Designing a minibinder for an ArsR-type protein

The binder covered a largely helical surface, mostly hydrophobic with scattered charges, on an HTH arsR-type domain-containing protein from Alphaproteobacteria.

The target sequence: MTVEIERAAQAFSAMGSEPRLQVLLCLVRAGDAGLLVGDIQSRTGIPASTLNHHLKFMAAAGLIDQEKQGRTIVNRANFDFLSHVGSFIVDQCCADACLTEPSLAAASKEKSNV

The starting binder, 90 residues long: SSLIMVLDVLMEFLDRVLEGSEEAFLFAFLILFTAAQIYPKELRYFFRRFRRFLAKFKRDGSLSALDRDAIRELRSEFKELRDELEAEEN

Backbone model:
């Protein structure tokens, strides 16, 4: 749990700002084809120097992959990692939702209290 | 606008959920969860509604016809918000 929570926290730190979420969503919509920096800049309006910083930060967090193709870099959303982060959050939220006070607070509360 | 893009992506994933994609459900939840931290006034209500579907889906492994109708309604509400925001930016 602790190892996954640190990685999830890093992921949310990297995607939990307005400009970085915007960048991530651009790449999610582009699918496996990915986008070049210029494509992302055109769609987001983020200045190139700031955008390059965001992309490095997001790649370090595992949210995106950057593949060098000659003088260019193709940026892609890391869908496998996003699935893992999503599943982690679902497990945390579903444990609470299935056990929570609003409707089904009678079930396994001990998982959410530790 | 970032919120308009969020809504566009959410509607796209909800369309895939209605087509039966469990993966799209997971992505829609992740995006909505994250976006609700950034836009709490606009999205917290929608997150709470969507979480109920997620809990039901995880319990049952599928969504009922009534749940699918509710997701169509949610998609429509996303579109209304998106269109209002776009009109304000023009």
């Amino acid at each position: 749990m602790t190892v996954e929570i640190e990685r999830a926290a890093q992921a949310f730190s990297a995607m939990g700002s307005e400009p970085r979420l915007q960048v991530l969503l651009c790449l999610v919509r582009a699918g496996d084809a990915g986008l070049l920096v210029g494509d992302i800049q055109s769609r987001t309006g983020i200045p190139a120097s700031t955008l390059n910083h965001h992309l490095k930060f997001m790649a370090a967090a595992g949210l995106i992959d950057q593949e060098k193709q000659g003088r260019t870099i193709v940026n892609r959303a890391n869908f496998d990692f996003l699935s893992h982060v999503g599943s982690f959050i679902v497990d945390q939220c579903c444990a609470d939702a299935c056990l929570t006070e609003p409707s089904l607070a009678a079930a396994s509360k001990e998982k959410s209290n530790v | 606008s970032s919120l308009i893009m969020v809504l566009d992506v959410l509607m796209e994933f909800l369309d895939r959920v209605l087509e039966g994609s469990e993966e799209a459900f997971l992505f829609a939840f992740l995006i909505l969860f994250t976006a609700a931290q950034i836009y709490p006034k606009e999205l917290r209500y929608f997150f709470r509604r969507f979480r109920r579907f997620l809990a039901k889906f995880k319990r049952d492994g599928s969504l009922s016809a009534l749940d699918r109708d509710a997701i169509r309604e949610l998609r429509s509400e996303f579109k209304e918000l998106r269109d209002e925001l776009e009109a304000e930016e023009n």

Every structure and binding outcome here came from a computer prediction, and none was measured. Each variant carried replacements in the binder and was compared with the baseline, the best design up to that point.

Variant 1. We began with F to K at position 27 and I to L at position 38. F27 had rested on target F79, L82 and S83, and I38 on target G16, S17, E18 and L21. With both replacements, predicted affinity fell sharply. No reliable complex emerged, perhaps because lysine brought a charge to a greasy patch.

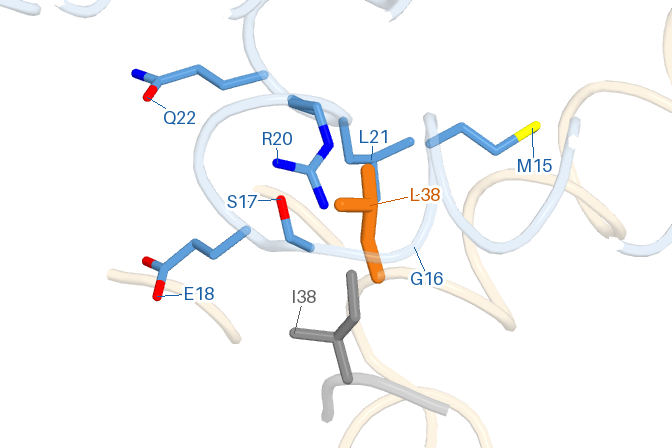
I to L at position 38, overlaid on the earlier pose near target G16, S17, E18 and L21, with the old side chain gray, the new one orange and the target blue. In every panel, a dashed line is a polar contact in that particular model; some don't hold up in repeat predictions, and the text doesn't count them.

Variant 2. Next came E to L at position 12, L to K at 30, T to S at 34 and A to L at 55. E12 had formed a salt bridge with target R29; L30 had touched target F12, M15 and L82, T34 had touched M15, and A55 had grazed C94 and C98. For predicted binding, the set was very detrimental. The binder's placement became uncertain, with a buried lysine as one suspect.

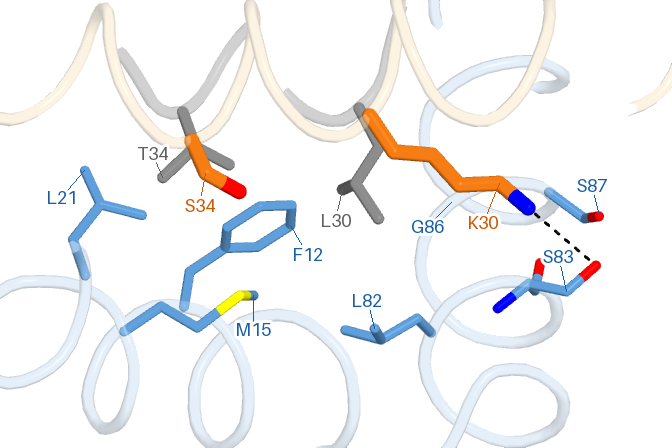
L to K at position 30 and T to S at 34, near target F12, M15 and L82.

Variant 3. This paired V to T at position 9 with L to I at 30. V9 had leaned on target L25 and R29, and L30 on the patch around target M15. Against the baseline, the variant was predicted to bind more weakly. T9 kept its partners, while I30 traded target F12 for G86. A hydroxyl beside leucine, or isoleucine's branch near the backbone, may have fitted poorly.

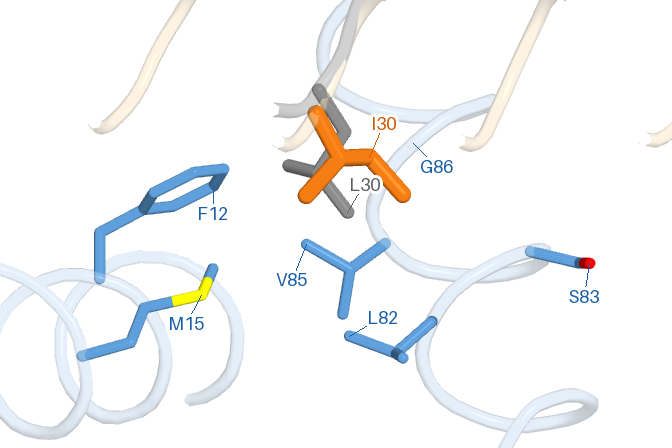
L to I at position 30, among target F12, M15, L82 and G86.

Variant 4. L to I at position 30 returned, now with S to N at position 2, where serine had hydrogen-bonded to target E18 and Q22. Grafting these onto the baseline greatly loosened its modelled grip. N2 bonded to Q22 and the E18 backbone, I30 kept its neighbors and added G86, and binder F33 left target I89. These modest shifts did not explain so large a drop.

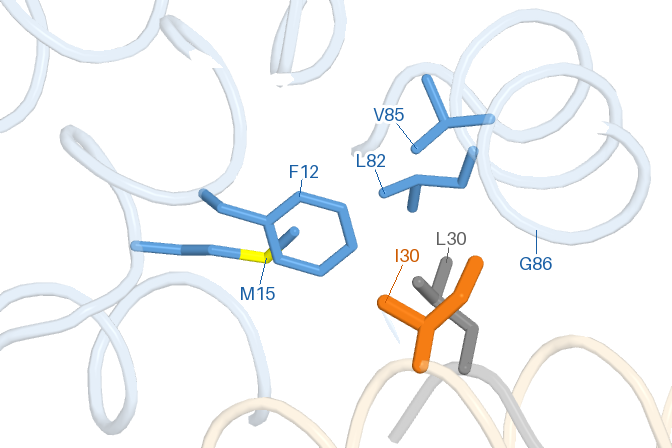
L to I at position 30, beside target F12, M15, L82 and V85.

Variant 5. We turned to M to H at position 5 and R to F at 59. M5 had lain across target Q22, L25 and C26; R59 had only brushed target L104. This binder fell far short of the baseline in predicted binding. It found no dependable docking position, possibly because a rigid, polar ring could not substitute for flexible methionine.

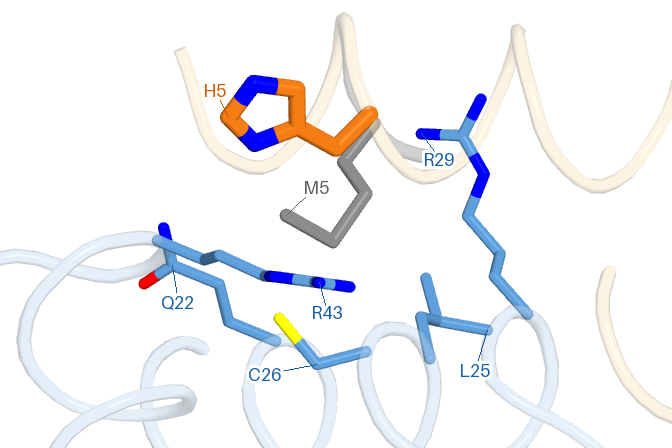
M to H at position 5, overlaid on the earlier pose near target Q22, L25 and C26.

Variant 6. Here M to Y at position 5, again on the target's L25 patch, accompanied E to D at 23, which had skimmed target S83. Carrying these, the binder was expected to lose affinity. Y5 kept L25 and reached R29 but left Q22 and C26, while D23 remained peripheral. The ring probably fitted methionine's site poorly.

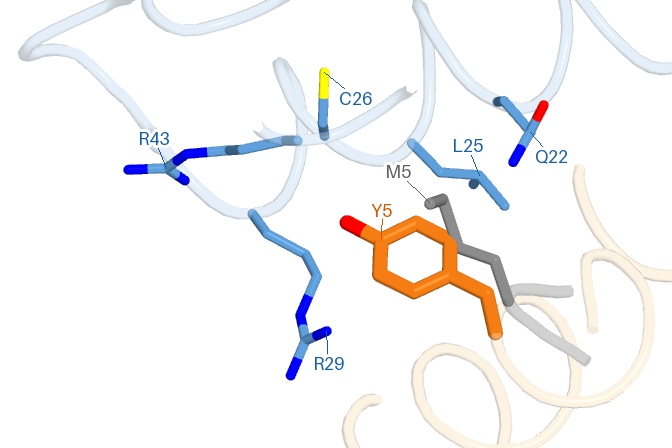
M to Y at position 5, near target Q22, L25, C26 and R29.

Variant 7. The replacements were E to Y at position 12 and K to F at 58. E12 had paired with target R29, while K58 had paired with target D91 and touched C94. As far as computed binding went, they were highly detrimental. No trustworthy complex formed; losing both salt bridges together was a plausible cause.

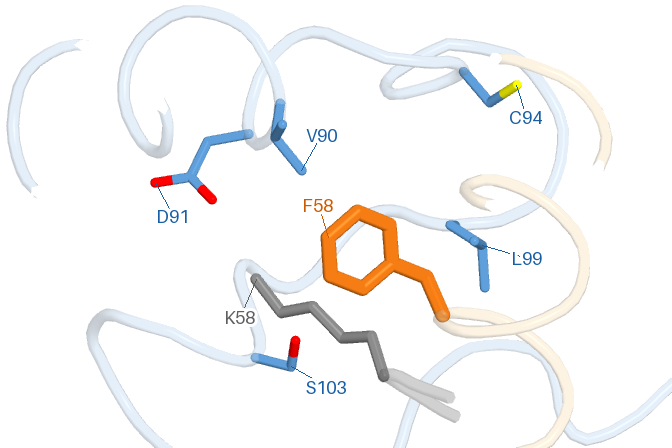
K to F at position 58, near target V90, D91 and C94.

Variant 8. V to D at position 9 came with A to M at 35. V9 had covered target L25 and R29, and A35 had scarcely reached target L21. Variant versus baseline: the variant was predicted to bind far more weakly. Its position was unresolved. Aspartate may have been costly against leucine despite the nearby arginine, or methionine may have crowded the interface.

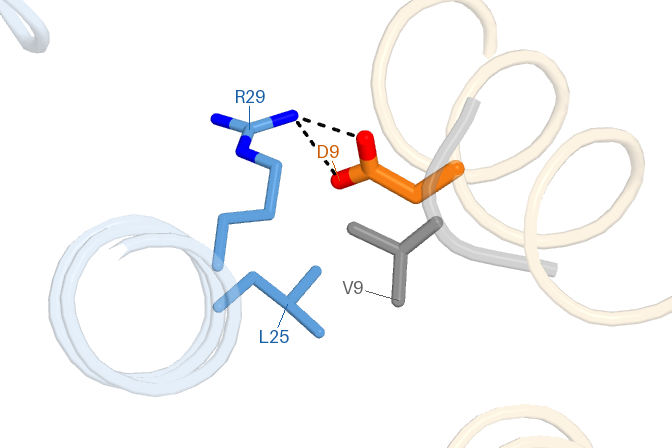
V to D at position 9, beside target L25 and R29.

Variant 9. This combined M to E at position 5, over target Q22, L25 and C26, with D to E at 60, which had no lasting target contact. Adding them loosened the predicted grip considerably. E5 only grazed target Q22, L25 and R43, and binder F33 and I38 lost target I89 and G16, respectively. Losing methionine's nonpolar cover was the likeliest reason.

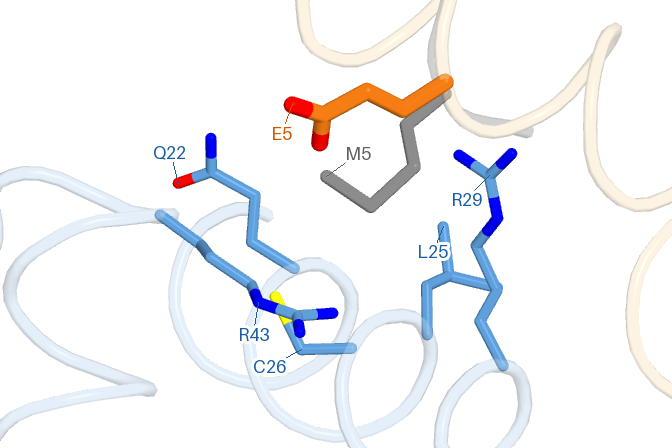
M to E at position 5, near target Q22, L25 and R43.

Variant 10. We then had V to F at position 6, F to H at 27, I to L at 38 and Y to F at 39. V6 had touched target L25, F27 the F79 patch and I38 the stretch around S17; Y39 had hydrogen-bonded to target E18. This binder greatly underperformed the baseline in modelled binding. With no credible complex to inspect, no single replacement could be blamed.

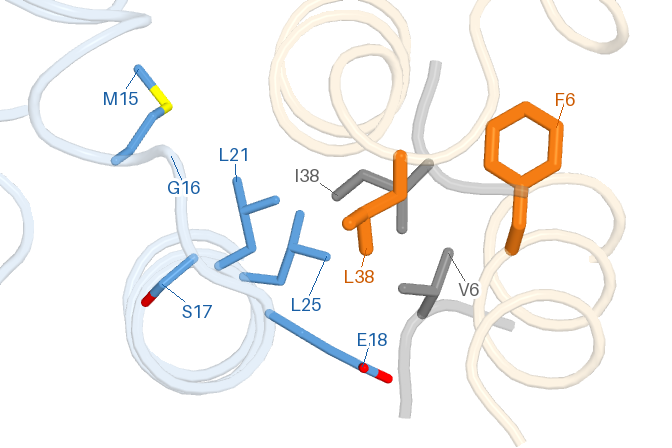
I to L at position 38 and V to F at 6, near target G16, E18, L21 and L25.

Variant 11. F to I at position 27 joined F to M at 29. F27 had met target F79, L82 and S83, and F29 had met target I89, V90 and C93. With this pair, predicted affinity rose, and the variant became the baseline. I27 kept F79 and L82, and M29 kept I89. Binder L26 gained target S87 and binder L30 gained target V85, suggesting that slimmer side chains let the helix settle. However, binder S2 lost its bond to target Q22, and binder E23 approached the like-charged target D80.

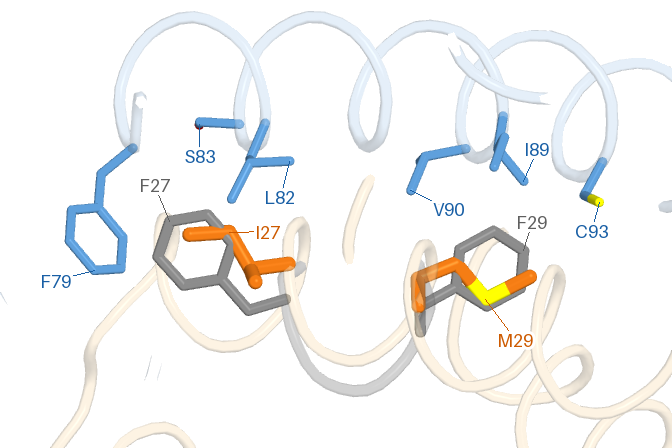
F to I at position 27 and F to M at 29, near target F79, L82, I89 and V90.

Variant 12. On the new baseline came L to Y at position 30 and I to T at 31. L30 had nestled among target F12, M15, L82, V85 and I89, and I31 against target L25. For predicted binding, the pair was strongly detrimental. Y30 reached target L63 and hydrogen-bonded to the A11 backbone, but T31 nearly lost L25, and binder K58 lost its salt bridge to target D91. The larger ring may have displaced the binder.

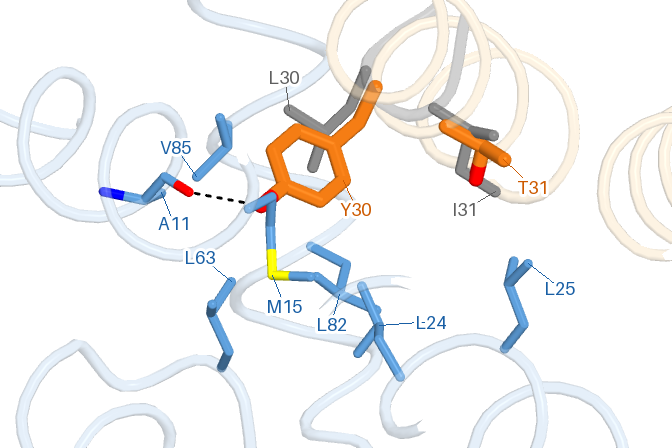
L to Y at position 30 and I to T at 31, near target A11, M15, L25 and L63.

Variant 13. This carried L to W at position 26, I to L at 27, M to V at 29 and R to F at 51. The old residues had touched, respectively, the target's S83 to V90 stretch, F79 and L82, I89, and C93. Compared with the baseline, predicted binding was weaker. All kept their partners and V29 added V90, although binder L30 lost target I89. The contacts offered no clear explanation.

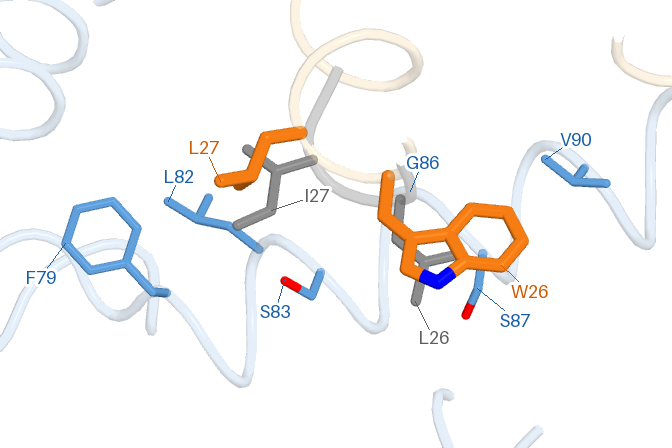
L to W at position 26 and I to L at 27, along target F79, L82, G86 and S87.

Variant 14. E to I at position 12, the partner of target R29, came with L to A at 30, in the target's M15 patch. Grafting these on left the computed grip about unchanged, and the baseline stayed. I12 made no lasting contact, and A30 kept only V85. Apparently neither the salt bridge nor the leucine was indispensable, though binder E23 also stopped approaching target D80, which may have compensated.

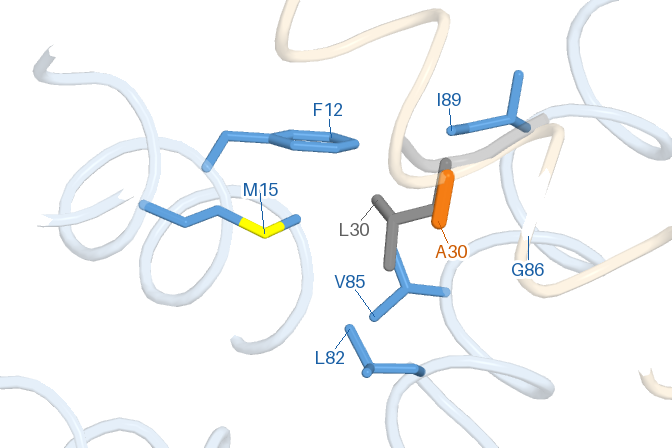
L to A at position 30, near target F12, M15, L82 and V85.

Variant 15. Next were I to M at position 27, against target F79 and L82, and I to V at 38, against target G16, S17, E18 and L21. This binder trailed the baseline badly in predicted binding. Both new residues kept those partners, but binder L26 lost target S83 and G86. Isoleucine's exact shape may have mattered at either site.

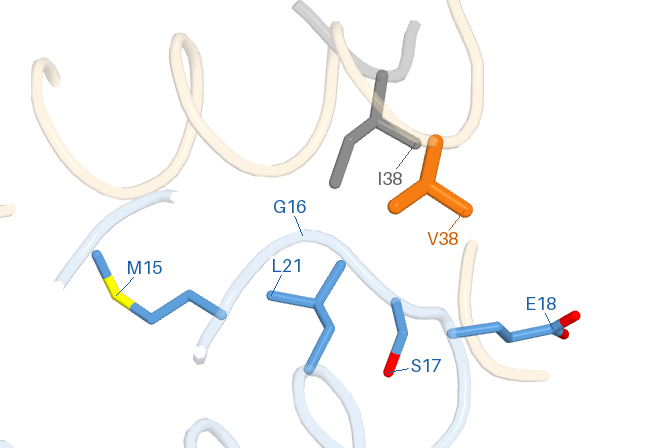
I to V at position 38, beside target G16, S17, E18 and L21.

Variant 16. L to A at position 26 accompanied I to M at 31. L26 had spanned target S83, G86, S87 and V90, and I31 had touched target L25. With these, expected affinity dropped steeply. A26 no longer reached S87 or V90, and M31 swung from L25 to target M15, L24 and L82. Either change could have left a gap.

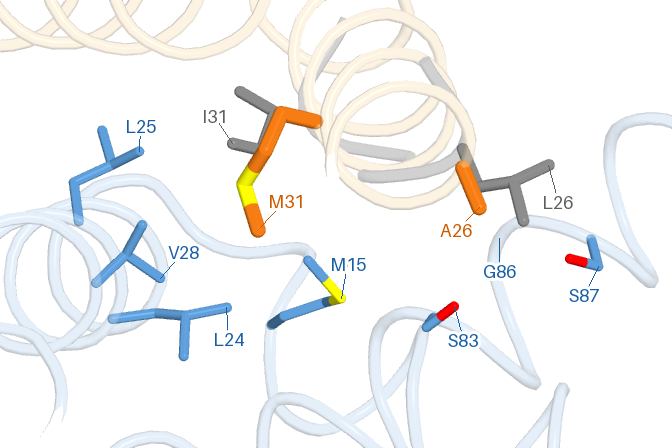
L to A at position 26 and I to M at 31, near target M15, L25, G86 and S87.

Variant 17. Y to F at position 39 came with L to Y at 54. Y39 had hydrogen-bonded to target E18, and L54 had rested on target V90 and C93. For predicted binding, the pair was roughly neutral and was not kept. F39 only brushed E18, and Y54 retained V90 while binder F33 picked up target C93. The hydrogen bond therefore seemed dispensable here.

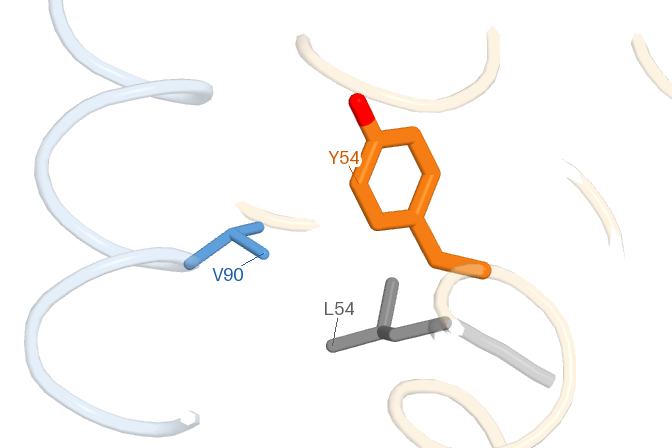
L to Y at position 54 beside target V90, with the old binder overlaid on the new pose.

Variant 18. This combined E to R at position 23, A to V at 55, D to A at 60 and E to A at 88. E23 had sat near target D80, A55 had grazed target C94 and A97, and the others had no lasting target contact. Against the baseline, the variant was predicted to bind more tightly, and it was kept. R23 lay against target F79, V55 met C94, and binder K58 hydrogen-bonded to the target's D91 backbone. Relieved charge repulsion and closer packing probably helped, though no replacement was tested alone.

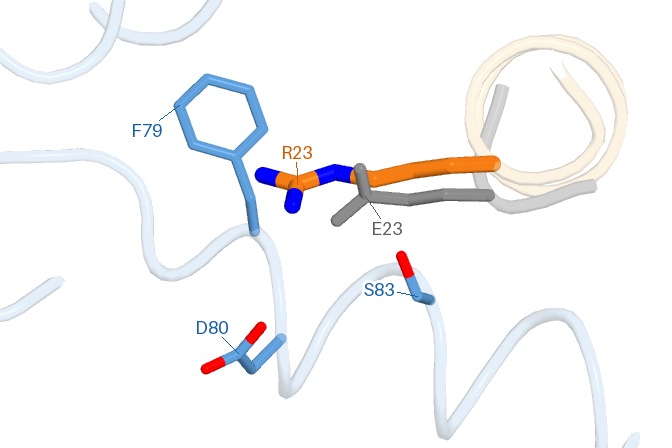
E to R at position 23, near target F79, D80 and S83.

That variant was the best overall. It carried the replacements from variants 11 and 18, had a confidently modelled interface, and was predicted to bind far better than the start.

The final sequence: SSLIMVLDVLMEFLDRVLEGSERAFLIAMLILFTAAQIYPKELRYFFRRFRRFLVKFKRAGSLSALDRDAIRELRSEFKELRDELEAAEN

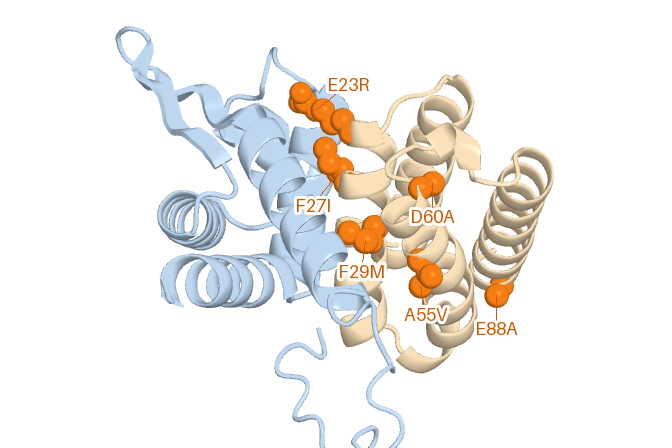
The final complex, with the target pale blue, the binder pale orange and side chains that differ from the start as orange spheres.

So what did this target want? The predictions favored a well-fitted nonpolar face: binder M5, V6, V9 and I31 around target L25, I38 beside target L21, and L26, I27 and M29 along the target helix bearing L82 to V90. Binder L54 and V55 extended that face to target C93 and C94. At the rim, they favored arginine over an acid near target D80, and keeping binder K58 by target D91. Binder position 30 accepted leucine or alanine, while E12 and Y39 seemed negotiable.

The predictions argued against charged or polar residues at binder positions 5, 9, 27 and 31, and against lysine, tyrosine or isoleucine at 30. Even conservative swaps of I38 appeared only in variants with much weaker predicted binding. Because replacements always came in groups, each of these preferences remained an inference.